# Reshaping a nanobody against an MntA antitoxin

The target was an MntA-family adenylyltransferase antitoxin from a gammaproteobacterial type VII toxin-antitoxin system: MPQSGQATENATLQAVRALLPALVAQGVSTVIVFGSAARNALHFDSDLDIAVQLAQPLCLAKRQQLIELLTLATGRAIDLIDLRTVGEPLRGQILHTGIRLHGSTEDYANIMQKHVYDMEDFMPYVARLHQERQKAWLK

The starting binder was a 116-residue nanobody: EVQLVESGGGQVETGGSLRLSCQASGSDFSDLLLAWFRQRPGKEREFVATIQPNPADTTYGSSVKGRFTISRDNAKSTVYLQMNSLKPEDTAVYYCYANRGSRSSWGQGTQVTVSS

In silico complex, binder last:
């Protein structure tokens, strides 16, 4: 039976969804799966790309603890991203195609606002660099 | 680069409705994450609603949930914001936003004014 995500979730997403109570017990407030699992493009040796948010940035011990839970549940190598510390452009990519399995709309809105603010800061910086190069040329 | 043009803003009484439109050009519209933000007087720009390339995947800010609906028409390269049960607190400049991972674009904004 083919593992199709066209009408139903793939087995990896189902496994993460089933693990949600354990993740919440560890303090996870937001869970977003992105990358190949979110696109139903997993291969047998694909990593699971997953982003989480807790009340505090992930320390090494908590990161390892979450990776162990996810590895046991999914049988995959885990690429765990901390939504509190992630930067652009990866945050934008997570928002663009990610599937939110858990989290409040308020948390999602805050993540989106931070994404927008960080992109605006980056864009003015790039524009200023271009303008300064033009001024140097004219001298 | 995606260019975005909002329309449909205006003046409306409390309890009324408006439909905002944002037409995109210059890129494959069906692959865009689209969103609406608003900037109320004296406030920072705030999230209103978003719609993924999968149009069933929508998220709303808590202050507009149940009153506003975001939708997209890929054939017309247009995203919409249907705003019902409008309140004076909804008075703002509404901005269309598009994201394709590492690239993003903003529209110029359209004014919505809700009178008592």

The site was mostly helical, taking in target residues from P89 to T97 and from T105 to V126, plus E88 and G98 in loops and R100 on a strand. The nanobody met it with all three CDRs and with framework residues, including F37, F47 and W106. Numbering is sequential along each chain and follows no antibody scheme. All structures and binding effects here came from computation, not experiment.

## 1. G101S and S102F

In CDR3, G101 lay lightly against target P89, G92, Q93 and H96, while S102 rested on P89. Changing both was predicted to impair binding severely. The variant could not be placed reliably on the target and was dropped. Crowding is plausible, but neither change can be blamed alone.

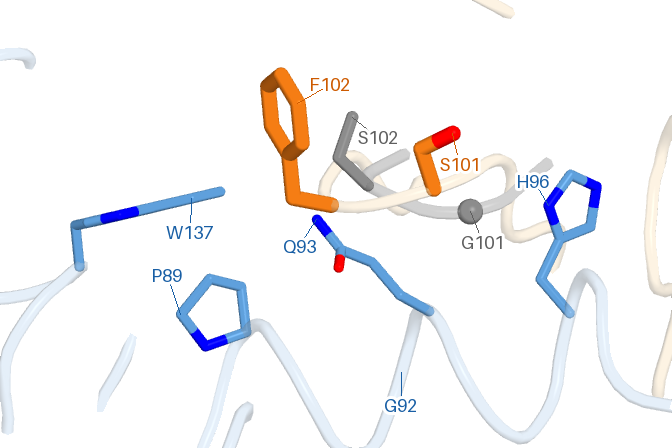
G101S and S102F near target P89, G92, Q93 and H96, with old side chains gray, new ones orange and target residues blue. In every panel, a dashed line is a polar contact in that particular model; the text counts only contacts that most of the models share.

## 2. G101Q

This time only the glycine skimming those target residues was replaced. Again the modelled interface deteriorated badly, leaving no trustworthy pose, and the starting design was retained. Together, these variants suggested that position 101 has little room for a side chain or needs glycine's backbone freedom.

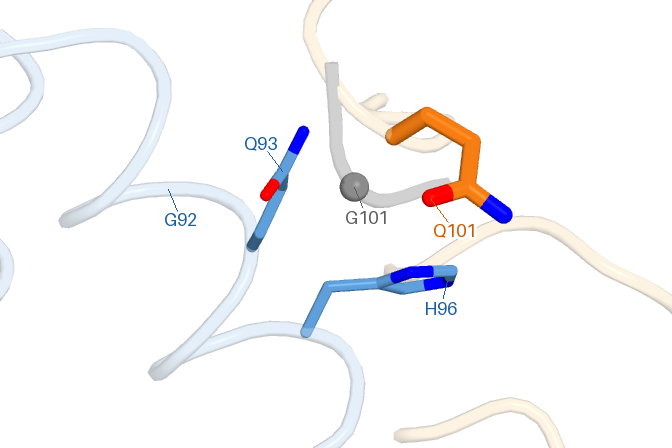
G101Q beside target G92, Q93 and H96.

## 3. L32H

L32 in CDR1 only grazed target H96. Histidine was predicted to improve binding, and this became the working design. H32 itself made no more contact than leucine had. The gains were in CDR2, where Q52 and P53 settled against target T97 and Q52 added a hydrogen bond to the backbone of target G98. The benefit was probably indirect, through how the loops sat.

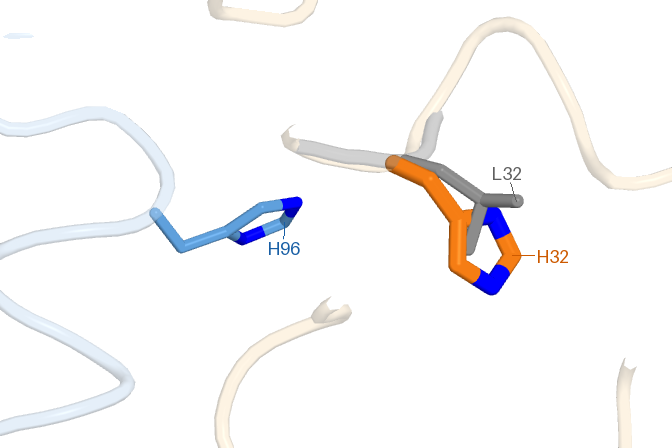
L32H next to target H96.

## 4. Q52T and P53Y

In CDR2, Q52 hydrogen-bonded to the backbone of target L95, H96 and G98 and leaned on T97; P53 lay against target H96 and T97. The pair of changes was predicted to destabilize the complex greatly and was discarded. T52 made no lasting contact, and Y53 kept only T97. Threonine was probably too short to reach the backbone, although the tyrosine may also have cost something.

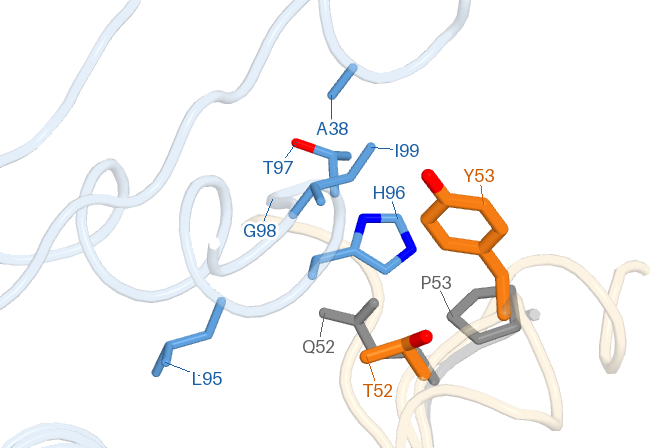
Q52T and P53Y with target L95, H96, T97 and G98.

## 5. T59I and R100D

T59 in CDR2 hydrogen-bonded to target R100 and touched target Y108. The binder's own R100, in CDR3, just brushed target H96. The modelled interface improved, and both changes were carried forward. I59 gave up the hydrogen bond but nestled against target R100, T105 and Y108, while binder D100 stayed peripheral. An aromatic ring and an arginine's aliphatic stem could suit a nonpolar partner, though this variant did not separate the changes.

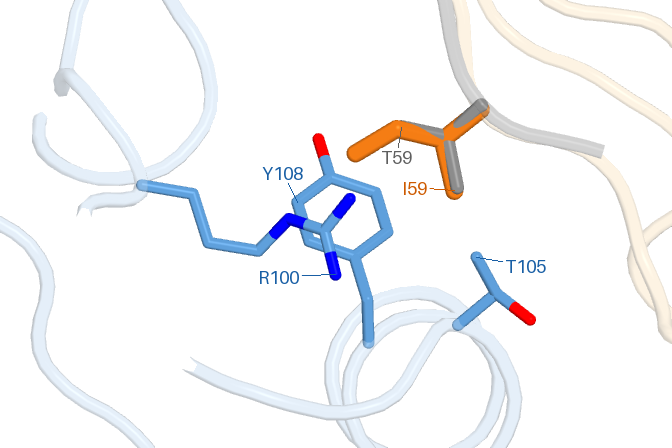
T59I among target R100, T105 and Y108.

## 6. I59T

Binder I59, lying against target R100, T105 and Y108, was returned to threonine with D100 left in place. This was predicted to diminish binding, so isoleucine stayed. T59 kept T105 and Y108 but lost target R100, and binder Q52 lost its bond to the H96 backbone. Isoleucine therefore had value of its own, probably through fuller nonpolar contact.

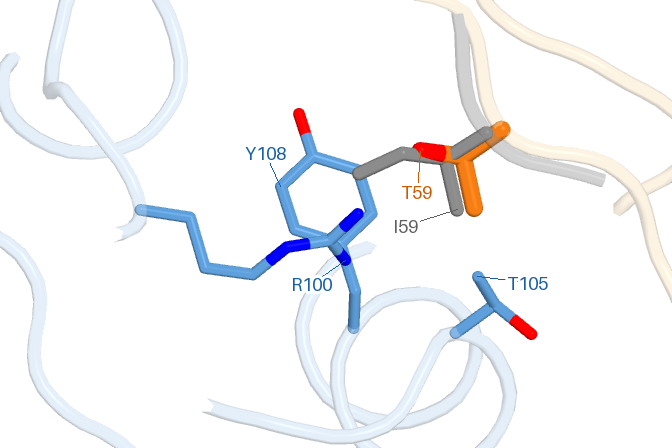
I59T among target R100, T105 and Y108.

## 7. Q52N

Binder Q52, still bonded to the backbone of target L95, H96 and G98, was shortened by one methylene. The change was predicted to impair binding and was not kept. N52 made none of those bonds and only skimmed G98. With the amide preserved, reach seemed to be what was missing, as with threonine.

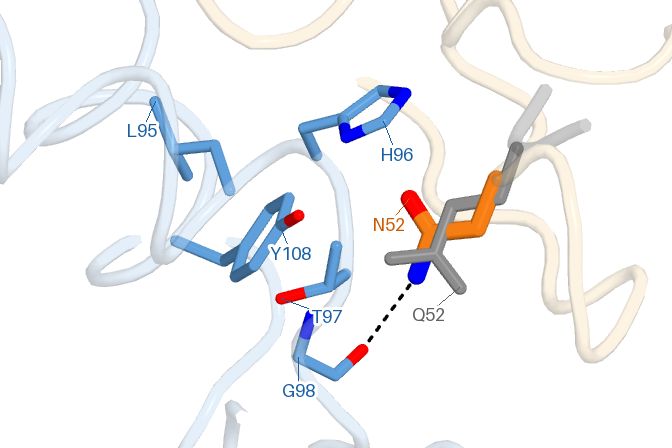
Q52N near target L95, H96, T97 and G98.

## 8. L33Y

L33 in CDR1 sat against target H96 and M112. Tyrosine was predicted to destabilize the complex severely, and leucine was retained. No dependable pose emerged, so there were no new contacts to read. The ring may simply have been too large for the space.

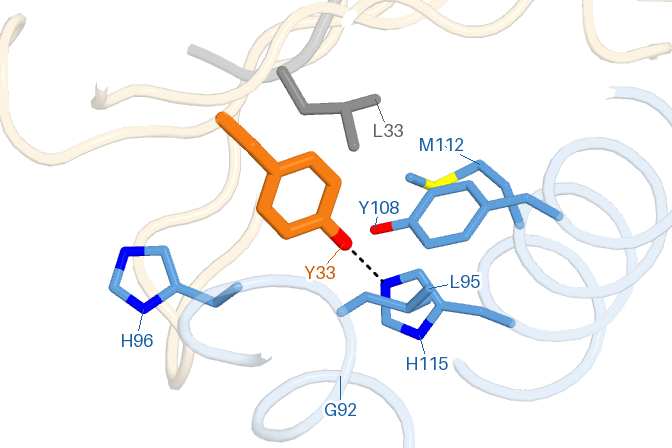
L33Y amid target L95, H96, Y108 and M112.

## 9. N99S

N99 in CDR3 had by now only faint contact with target G92, H96, H115 and M119. With serine the modelled interface deteriorated, and the working design stood. S99 retained just a glancing touch on H96, and binder Y97 no longer pressed against target H115. The smaller side chain probably left this patch underfilled.

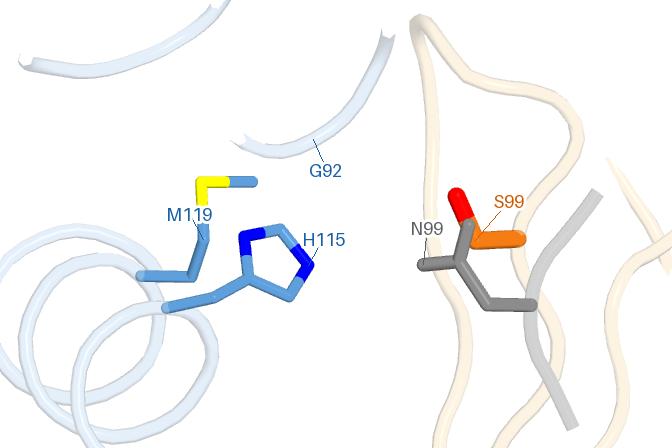
N99S with target G92, H115 and M119.

## 10. N99Y

The same loosely fitting asparagine was next replaced by tyrosine. This was predicted to boost binding and joined the working design. Y99 lay firmly against target G92, H96 and H115. A flat ring can approach a glycine closely and pair well with histidines, so it probably filled space that asparagine and serine had left open.

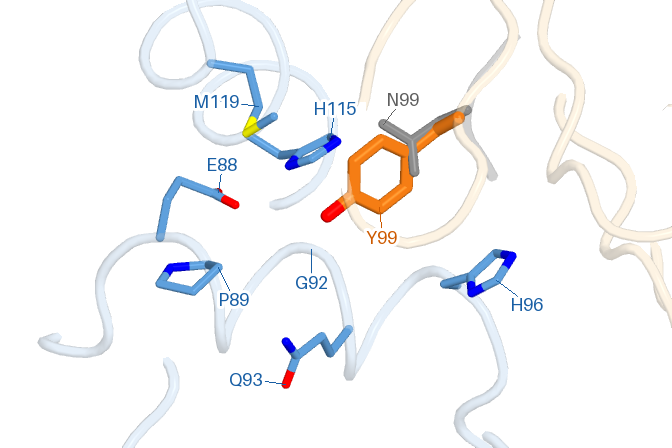
Y99, from the change N99Y, among target G92, H96, H115 and M119.

## 11. P55D and I59P

In CDR2, P55 had no persistent target contact, whereas I59 touched target R100, T105 and Y108. Together the changes were predicted to stabilize the complex, and both were adopted. D55 also stayed clear of the target. P59 held R100 and Y108 but released T105, and binder T50 gained a hydrogen bond to target Y108. Moving the proline may have reshaped CDR2, but the credit could not be assigned to either change.

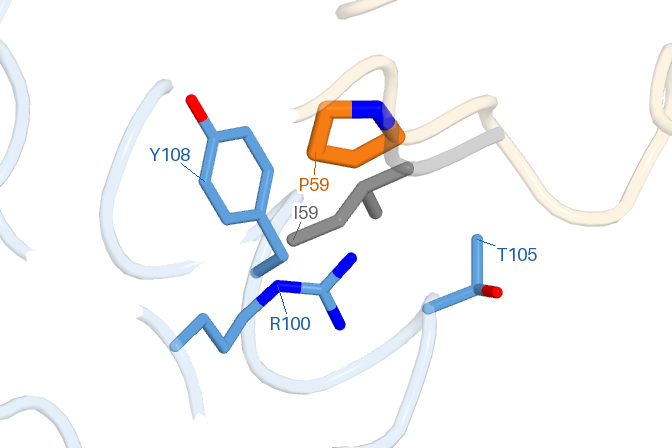
I59P beside target R100, T105 and Y108.

## 12. P59Y and D100Q

Binder P59 rested on target R100 and Y108, and binder D100 grazed target H96. Replacing both was predicted to diminish binding, so neither change was kept. The new residues had the same partners as the old. However, binder T50 lost its bond to Y108, and binder D57 lost a salt bridge with target R100. The bulky tyrosine may have disturbed these neighbours, though an effect of Q100 could not be excluded.

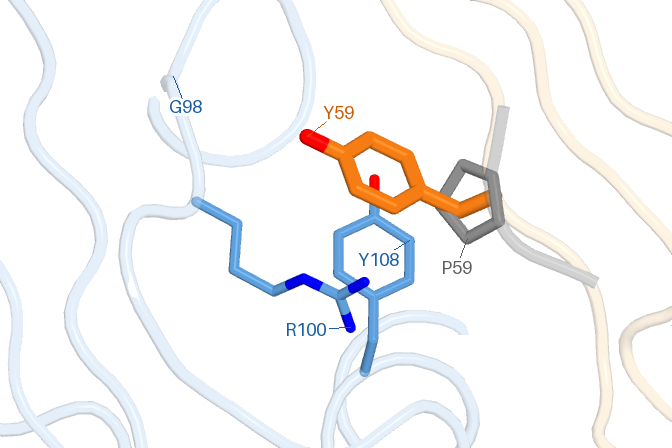
P59Y near target G98, R100 and Y108.

## 13. L33I and P59Q

Binder L33 now touched target L95 and H96, and P59 remained on target R100 and Y108. The modelled interface deteriorated sharply, and the variant was set aside. I33 kept leucine's partners, while Q59 touched Y108 and bonded to T105 but lost R100. Binder T50 lost its bond to Y108, and Q52 traded its bonds to the H96 and G98 backbone for one to Y108. Either change might have shifted the binder, and the new contacts apparently did not compensate.

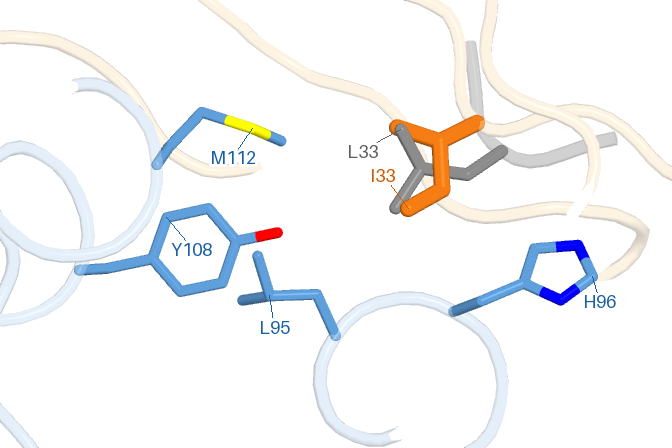
L33I amid target L95, H96, Y108 and M112.

## 14. P53E

P53 in CDR2 lay against target H96. Glutamate was predicted to impair binding, and proline remained. E53 only brushed target H96 and T97, while the bonds from binder T50 to Y108 and from Q52 to the H96 backbone disappeared. Proline probably both supplied contact and braced the loop.

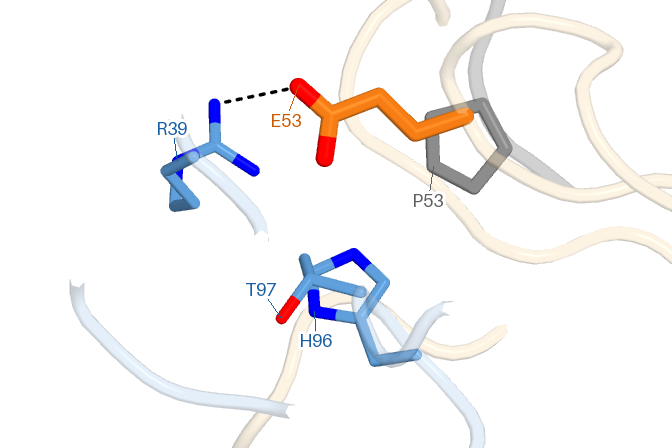
P53E near target R39, H96 and T97.

## 15. Y97Q and Y99R

In CDR3, Y97 covered target M112, H115 and V116 and hydrogen-bonded to H115; Y99 covered target G92, H96, H115 and M119. Exchanging both was predicted to destabilize the complex greatly, leaving the working design unchanged. Q97 only grazed V116, and R99 engaged just H115, by contact and a hydrogen bond. Flexible polar chains seemed poor substitutes for the rings, though the separate costs were unknown.

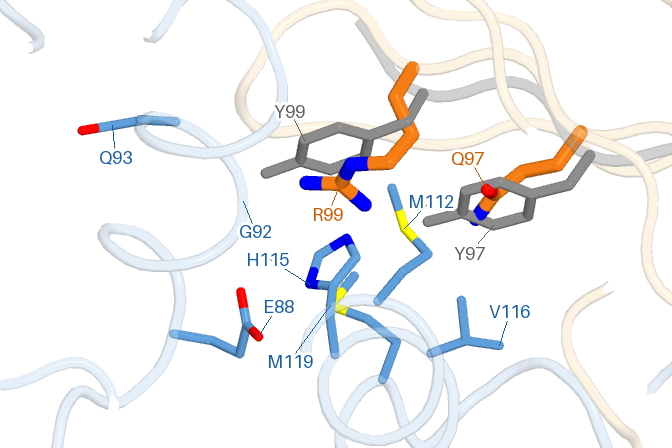
Y97Q and Y99R with target G92, M112, H115, V116 and M119.

## The resulting design

The best design was variant 11, carrying L32H, P55D, T59P, N99Y and R100D relative to the start: EVQLVESGGGQVETGGSLRLSCQASGSDFSDHLLAWFRQRPGKEREFVATIQPNDADTPYGSSVKGRFTISRDNAKSTVYLQMNSLKPEDTAVYYCYAYDGSRSSWGQGTQVTVSS

Its interface was modelled with confidence, and it was predicted to bind far better than the starting nanobody.

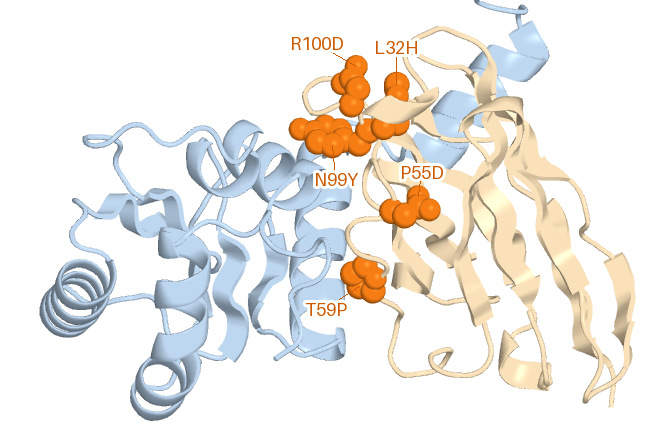
The whole final complex, with the target pale blue, the binder pale orange and side chains that differ from the start shown as orange spheres.

## What this target wants

The predictions favored broad, flat side chains over the target's helical face: binder Y97 on M112, H115 and V116, and Y99 on G92, H96, H115 and M119. Framework F37, F47 and W106 extended this cover but were never varied. Leucine at binder position 33 suited target L95 and H96.

In CDR2, they favored glutamine at 52, long enough to bond to the target backbone at L95, H96 and G98, with proline beside it at 53. Position 59 did best with a compact nonpolar residue against target R100 and Y108. The best design also had binder T50 bonded to Y108 and D57 paired with target R100.

The models argued against replacing binder G101, putting a large ring at 33, shortening 52 or 99, placing glutamate at 53, or trading both CDR3 tyrosines for flexible polar residues.